# Designing a minibinder for 2-iminobutanoate/2-iminopropanoate deaminase

The target is 2-iminobutanoate/2-iminopropanoate deaminase.

Target sequence: MQPLIHARDIQGTPHPGHYSHYALSSGLMFISGLLPVTPAGEMRNTASFAEQTSQVLANLEACLQQEGLNKHHLVMVRVYLADVGLWAEFNRLYAQWLGEWKPARAIMPVPELHYGVLLEVEATAATGR

Starting binder: SEKVREALRIVAELKAIPDSLKTEGERVSIEIFENQLERNPGPDGITDEQFAFLQKMYAEIRARQ

Folding the sequences together gives this model.
Amino acid sequence: MQPLIHARDIQGTPHPGHYSHYALSSGLMFISGLLPVTPAGEMRNTASFAEQTSQVLANLEACLQQEGLNKHHLVMVRVYLADVGLWAEFNRLYAQWLGEWKPARAIMPVPELHYGVLLEVEATAATGR
Amino acid sequence: SEKVREALRIVAELKAIPDSLKTEGERVSIEIFENQLERNPGPDGITDEQFAFLQKMYAEIRARQ
């Protein structure tokens, strides 16, 4: 039996709740909200915004790489910021990370994020399958 | 494996320590290890880097007791 939906996890990336790191269905990859947790399992909630952003984007890239994809497969990126004042720095770091590719994007300031993190990112990618 | 067994023991002990002696980030990391070890019970259930971090966190939290 082949299920219509495949839910998968990345070794060393946290999910302290009832969810998978990403799910595949209908040629799309849906990536759960990513937090600034290191491959060693450390939650970096007190690190600088730049360090937290770097770790979250690295975790996003690791999700893609596990499925043989890269950032050019990104369709939509949704970003949750703990403070609207972080928008400009996020935008700069994000643009540096992506280069020329410009997928759909939403940036949403929120009152606070779990564990005091400064950002959380979810995304959708196209698998071409 | 001896590493996975030790990791499971450390996680169990960390969970028994009152939350007031653990930072929020440490509590999240403990849950990460618990879930990872549960989902990957074989000898590859924890990497050397992950085990070293778990041991360091354990020592730091115990020192607060």

All structures and binding outcomes here come from computation, not measurement.

## The binder's second and third helices

What do the swaps E31R and F33Y do to the starting binder, our first template?

Result: The variant is predicted to bind worse. In the template, E31 rests against target P16, and F33 grazes target A40 and G41. One swap reverses a charge and the other adds a hydroxyl, but no reliable pose emerges to show which matters.

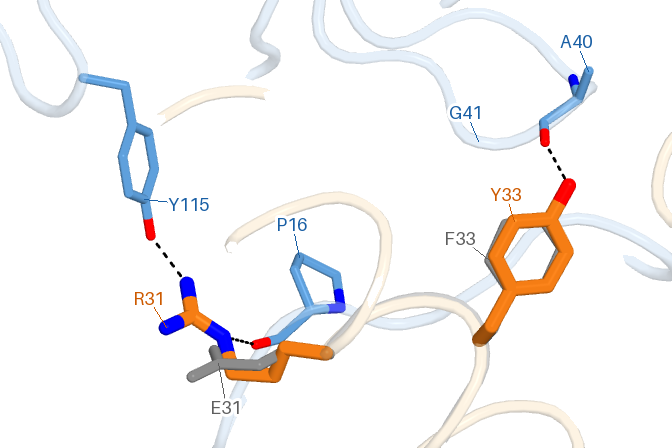
E31R and F33Y near target P16, A40, G41 and Y115, with old side chains gray, new ones orange and target residues blue. These views use one predicted model apiece and draw its polar contacts as dashes; some don't hold up in repeat predictions, and the text doesn't count them.

How does F33I fare alongside E49W, in helix 3?

Result: Predicted binding is greatly reduced, and the pose is uncertain. Both original residues lie by target A40, where a branched isoleucine or bulky tryptophan may fit poorly.

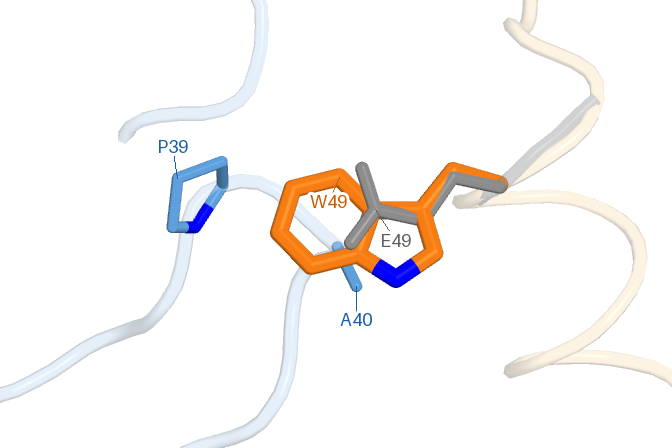
E49W near target P39 and A40, with the variant laid onto the template's pose.

What about G25D with Q50K?

Result: This is a far poorer predicted binder, with no dependable pose. G25 skims target M43 and N45, so aspartate might crowd them. Lysine might also disrupt the hydrogen bond from binder Q50 to the backbone of target P39.

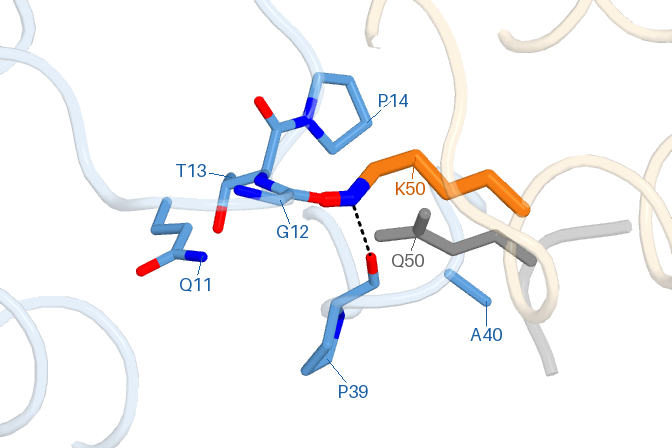
Q50K near target P14, P39 and A40.

## The middle of helix 2 and the following loop

Suppose a round combines I32V and N35W?

Result: The modelled interface deteriorates sharply, and the binder cannot be placed with confidence. Valine offers less surface than I32, which sits against target P14 and V37. Tryptophan adds bulk where N35 only brushes target H15 and P16.

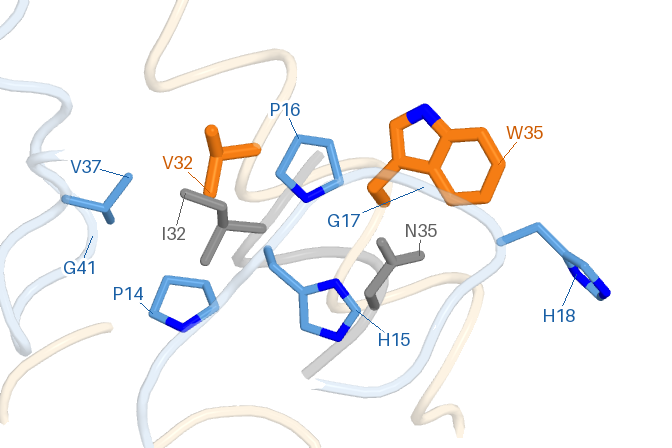
I32V and N35W near target P14, H15, P16 and V37.

What if those positions receive I32F and N35D?

Result: The design is predicted to bind more tightly and becomes the template. F32 reaches target V37, G41, M43 and Y115, a largely nonpolar patch that plausibly suits a broad ring. D35 accepts a hydrogen bond from target Y115. The pose also shifts: binder E31 moves from target P16 to Y115, and binder E24 from target Y115 to T46. Neither swap can claim the gain alone.

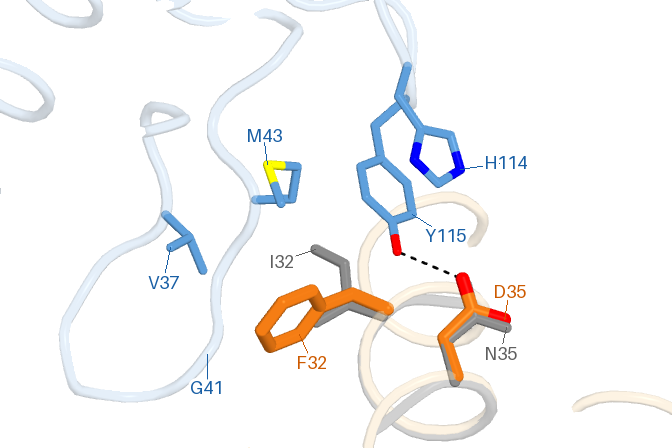
I32F and N35D near target V37, G41, M43 and Y115, with the old binder laid onto the new pose.

What follows from S29I plus D44E, in the loop?

Result: Predicted binding is essentially unchanged, and the template stays. Position 29 trades a hydrogen bond to the target's M43 backbone for packing against its E42, perhaps an even exchange. Either acid at binder position 44 hardly reaches target P14.

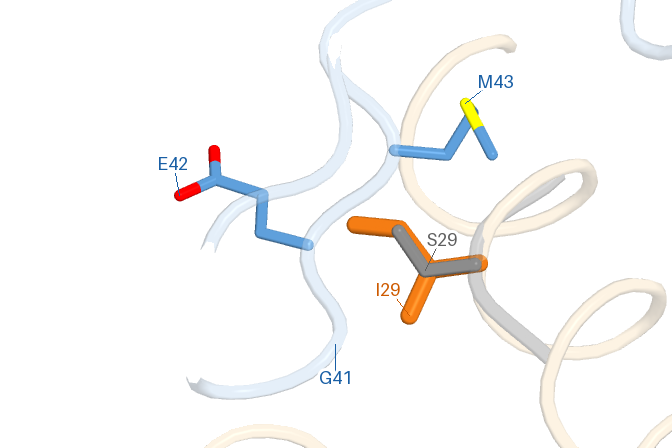
S29I near target G41, E42 and M43.

How about two arginines, Q36R and D44R?

Result: The variant is predicted to bind more weakly. R36 extends glutamine's contact with target P14 to H15 and P16, while binder R44 finds no steady partner. The contacts do not explain the loss, though added positive charge could contribute.

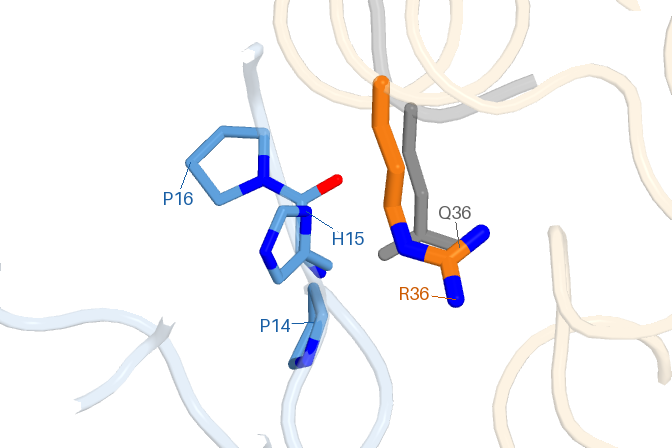
Q36R near target P14, H15 and P16.

What happens with F32L and the loop swap T47E?

Result: The design is predicted to bind much worse and has no trustworthy pose. Leucine may cover less of the patch under F32, while glutamate brings a charge to where T47 meets nonpolar target P14.

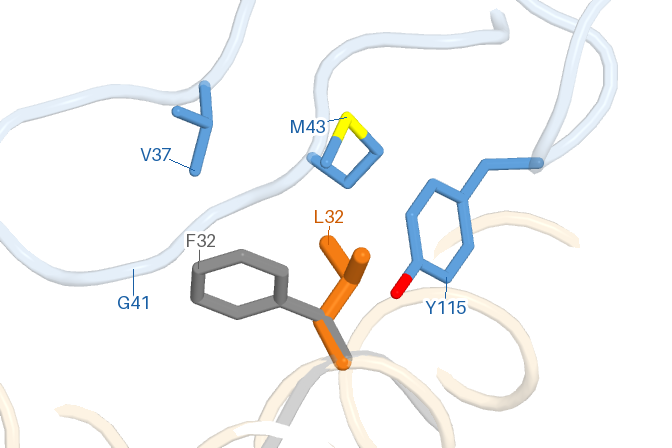
F32L near target V37, G41, M43 and Y115, with the variant laid onto the template's pose.

## Around the target's H18 and A40

Where do R39Y and E49R lead?

Result: Predicted binding is improved, and both swaps enter the template. Tyrosine gives up arginine's hydrogen bond to the target's P16 backbone, but keeps the packing on P16 and G17 and reaches H18. A ring may suit that histidine neighbor. Binder R49 touches target P39 and A40 just as glutamate does, though its charge could still matter.

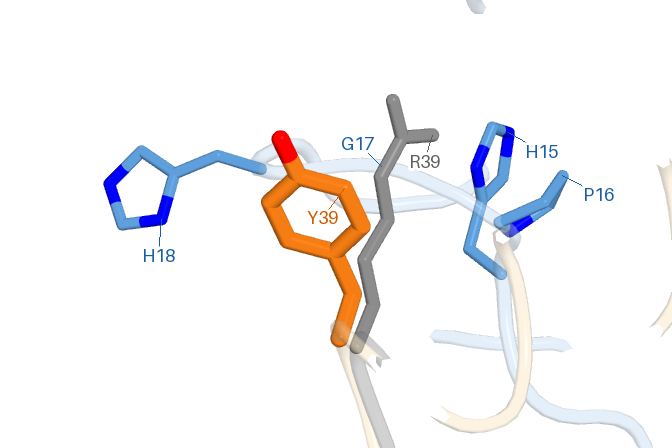
R39Y near target P16, G17 and H18.

What comes of enlarging two side chains, with V28I and F53W?

Result: This is a poorer predicted binder. I28 retains valine's partners, target M43, N45 and Y115. W53 keeps target A40 and E42 but loses G41, and binder Y39 slips off target H18. Extra bulk may unsettle the fit.

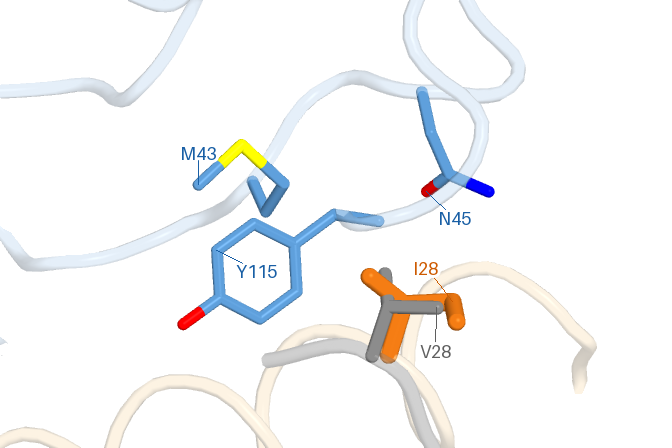
V28I near target M43, N45 and Y115.

And F33Y together with Y39L?

Result: Predicted binding is sharply reduced. Y33 stays against target G41 and adds a hydrogen bond to the A40 backbone, but L39 falls short of target H18. The lost ring is a plausible cause, although F33Y also features in the unfavorable first round.

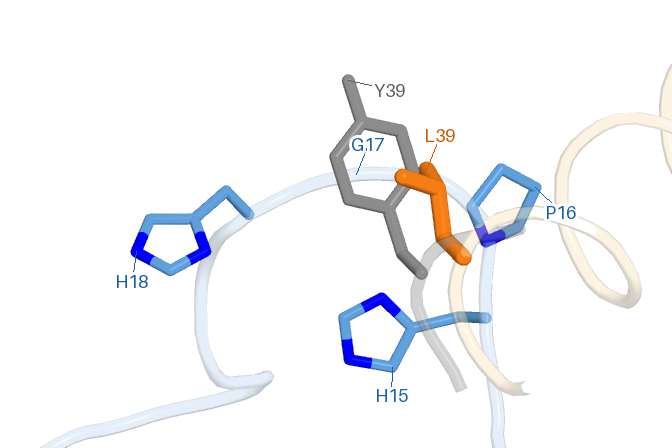
Y39L near target P16, G17 and H18.

What about small polar residues there, F33S and Y39N?

Result: The variant is predicted to bind far more weakly. S33 scarcely meets target G41, and N39 only grazes target P16. Binder N40 gains a hydrogen bond to target H15 but leaves P14. Removing both rings probably sacrifices too much packing.

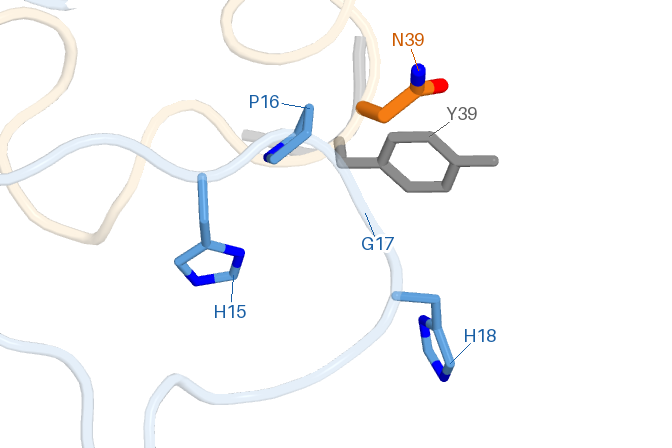
Y39N near target P16, G17 and H18.

## Around the target's P14 and P16

How does the template respond to D35V and Q36W?

Result: The modelled interface deteriorates badly, leaving the pose in doubt. Valine cannot reproduce D35's hydrogen bond to target Y115, and tryptophan may be too large where Q36 lies against target P14 and P16.

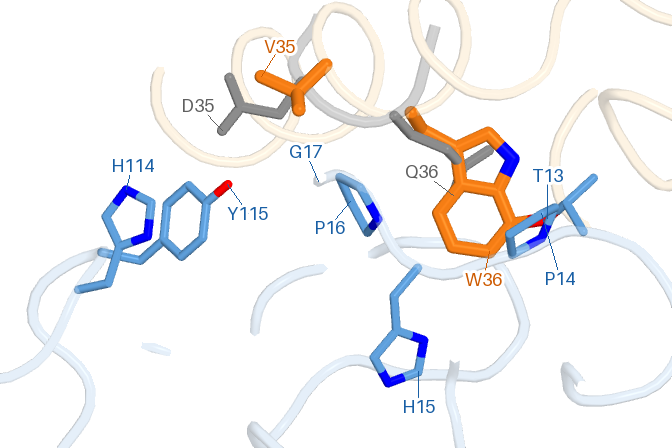
D35V and Q36W near target P14, P16 and Y115.

What do G45Q and T47Y do in the binder's loop?

Result: The design is a much poorer predicted binder. Y47 settles against target G12 and T13, which threonine only brushes, while Q45 makes no lasting contact. Meanwhile, binder Y39 loses target P16 and H18, and binder N40 loses target P14. Replacing a flexible glycine or adding a ring may distort the loop.

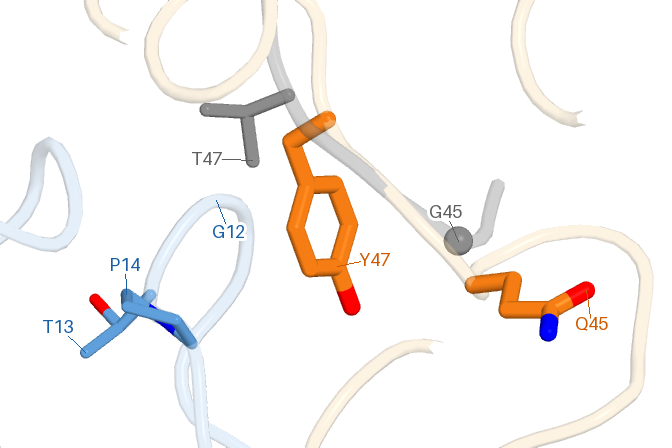
G45Q and T47Y near target G12, T13 and P14.

## Beside the target's A40 to N45 stretch

What is the effect of E31Q with F53D?

Result: Predicted binding is reduced. Q31 has only a faint hold on target Y115, where glutamate packs. D53 keeps target A40 but loses G41 and E42, and its negative charge may be unwelcome near that glutamate.

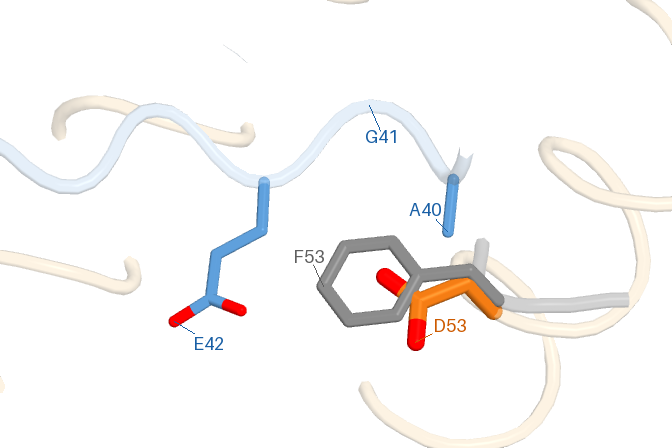
F53D near target A40, G41 and E42.

What if V28A comes with the loop swap N40H?

Result: The modelled interface improves, giving a new template. A28 lets go of target Y115 but still meets M43 and N45. H40 preserves asparagine's contact with target P14 and hydrogen bond to the H15 backbone, and adds packing on H15. Binder Y39 leaves target P16 and gains a hydrogen bond to H18. Less bulk at 28, the ring at 40, or both may help the binder settle.

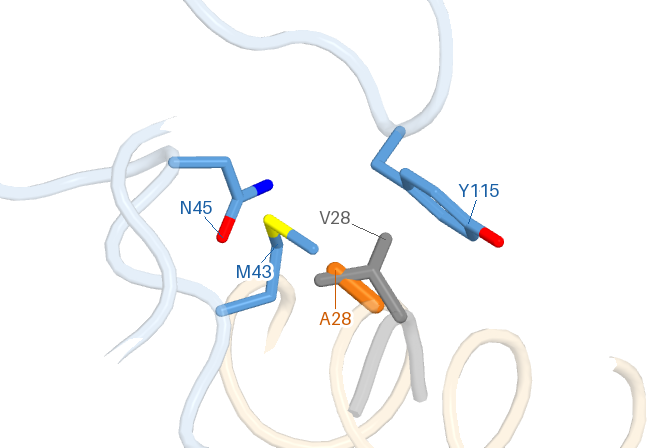
V28A near target M43, N45 and Y115.

How do S29E and G45V fare?

Result: The variant is predicted to bind far worse, without a credible pose. Glutamate replaces the serine that bonds to the target's M43 backbone. Since isoleucine appears tolerated there, charge near target E42 is a likelier problem than the lost bond. Valine could also strain the loop at binder G45, which barely reaches target P14.

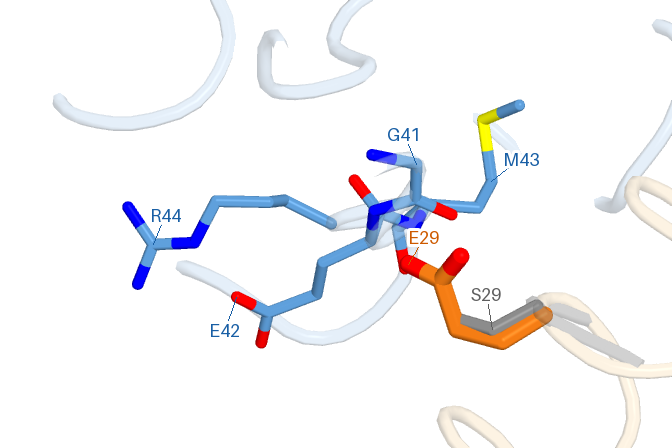
S29E near target E42, M43 and R44, with the variant laid onto the template's pose.

## What the target wants

The best design carries V28A, I32F, N35D, R39Y, N40H and E49R. It is predicted to bind far better than the start, with a confidently modelled interface.

Final binder: SEKVREALRIVAELKAIPDSLKTEGERASIEFFEDQLEYHPGPDGITDRQFAFLQKMYAEIRARQ

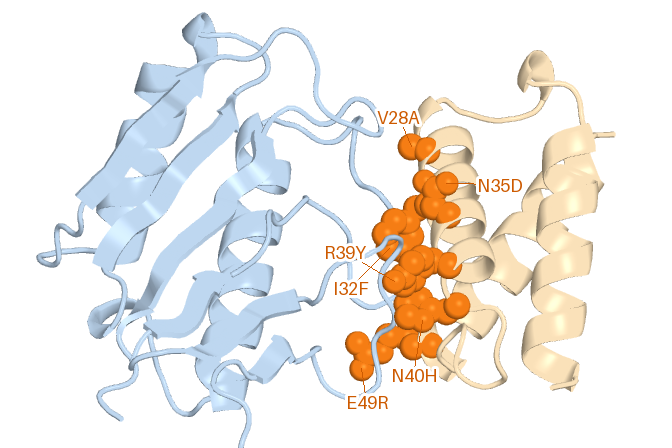
The final complex, with the target pale blue, the binder pale orange and side chains that differ from the start as orange spheres.

Because the swaps come in pairs, each preference is an inference. The predictions favor a binder that lays rings against the target's loops: F32 against target P16, V37, G41, M43 and Y115, Y39 against H15, G17 and H18, and H40 against P14 and H15. Phenylalanine is favored at binder positions 33 and 53, beside target G41.

Polar partners complete the modelled fit. Binder D35 hydrogen-bonds to target Y115, E31 to target H114, and S29 to the target's M43 backbone, although isoleucine seems acceptable at 29. The predictions also favor a small residue at binder position 28, glutamine at 36 and 50, arginine at 49, and glycine and threonine at loop positions 45 and 47.

They disfavor removing the binder's rings, placing acids near target E42, and enlarging the loop residues at 45 and 47. Tryptophan, tried at binder positions 35, 36, 49 and 53, appears only in poorer predicted binders.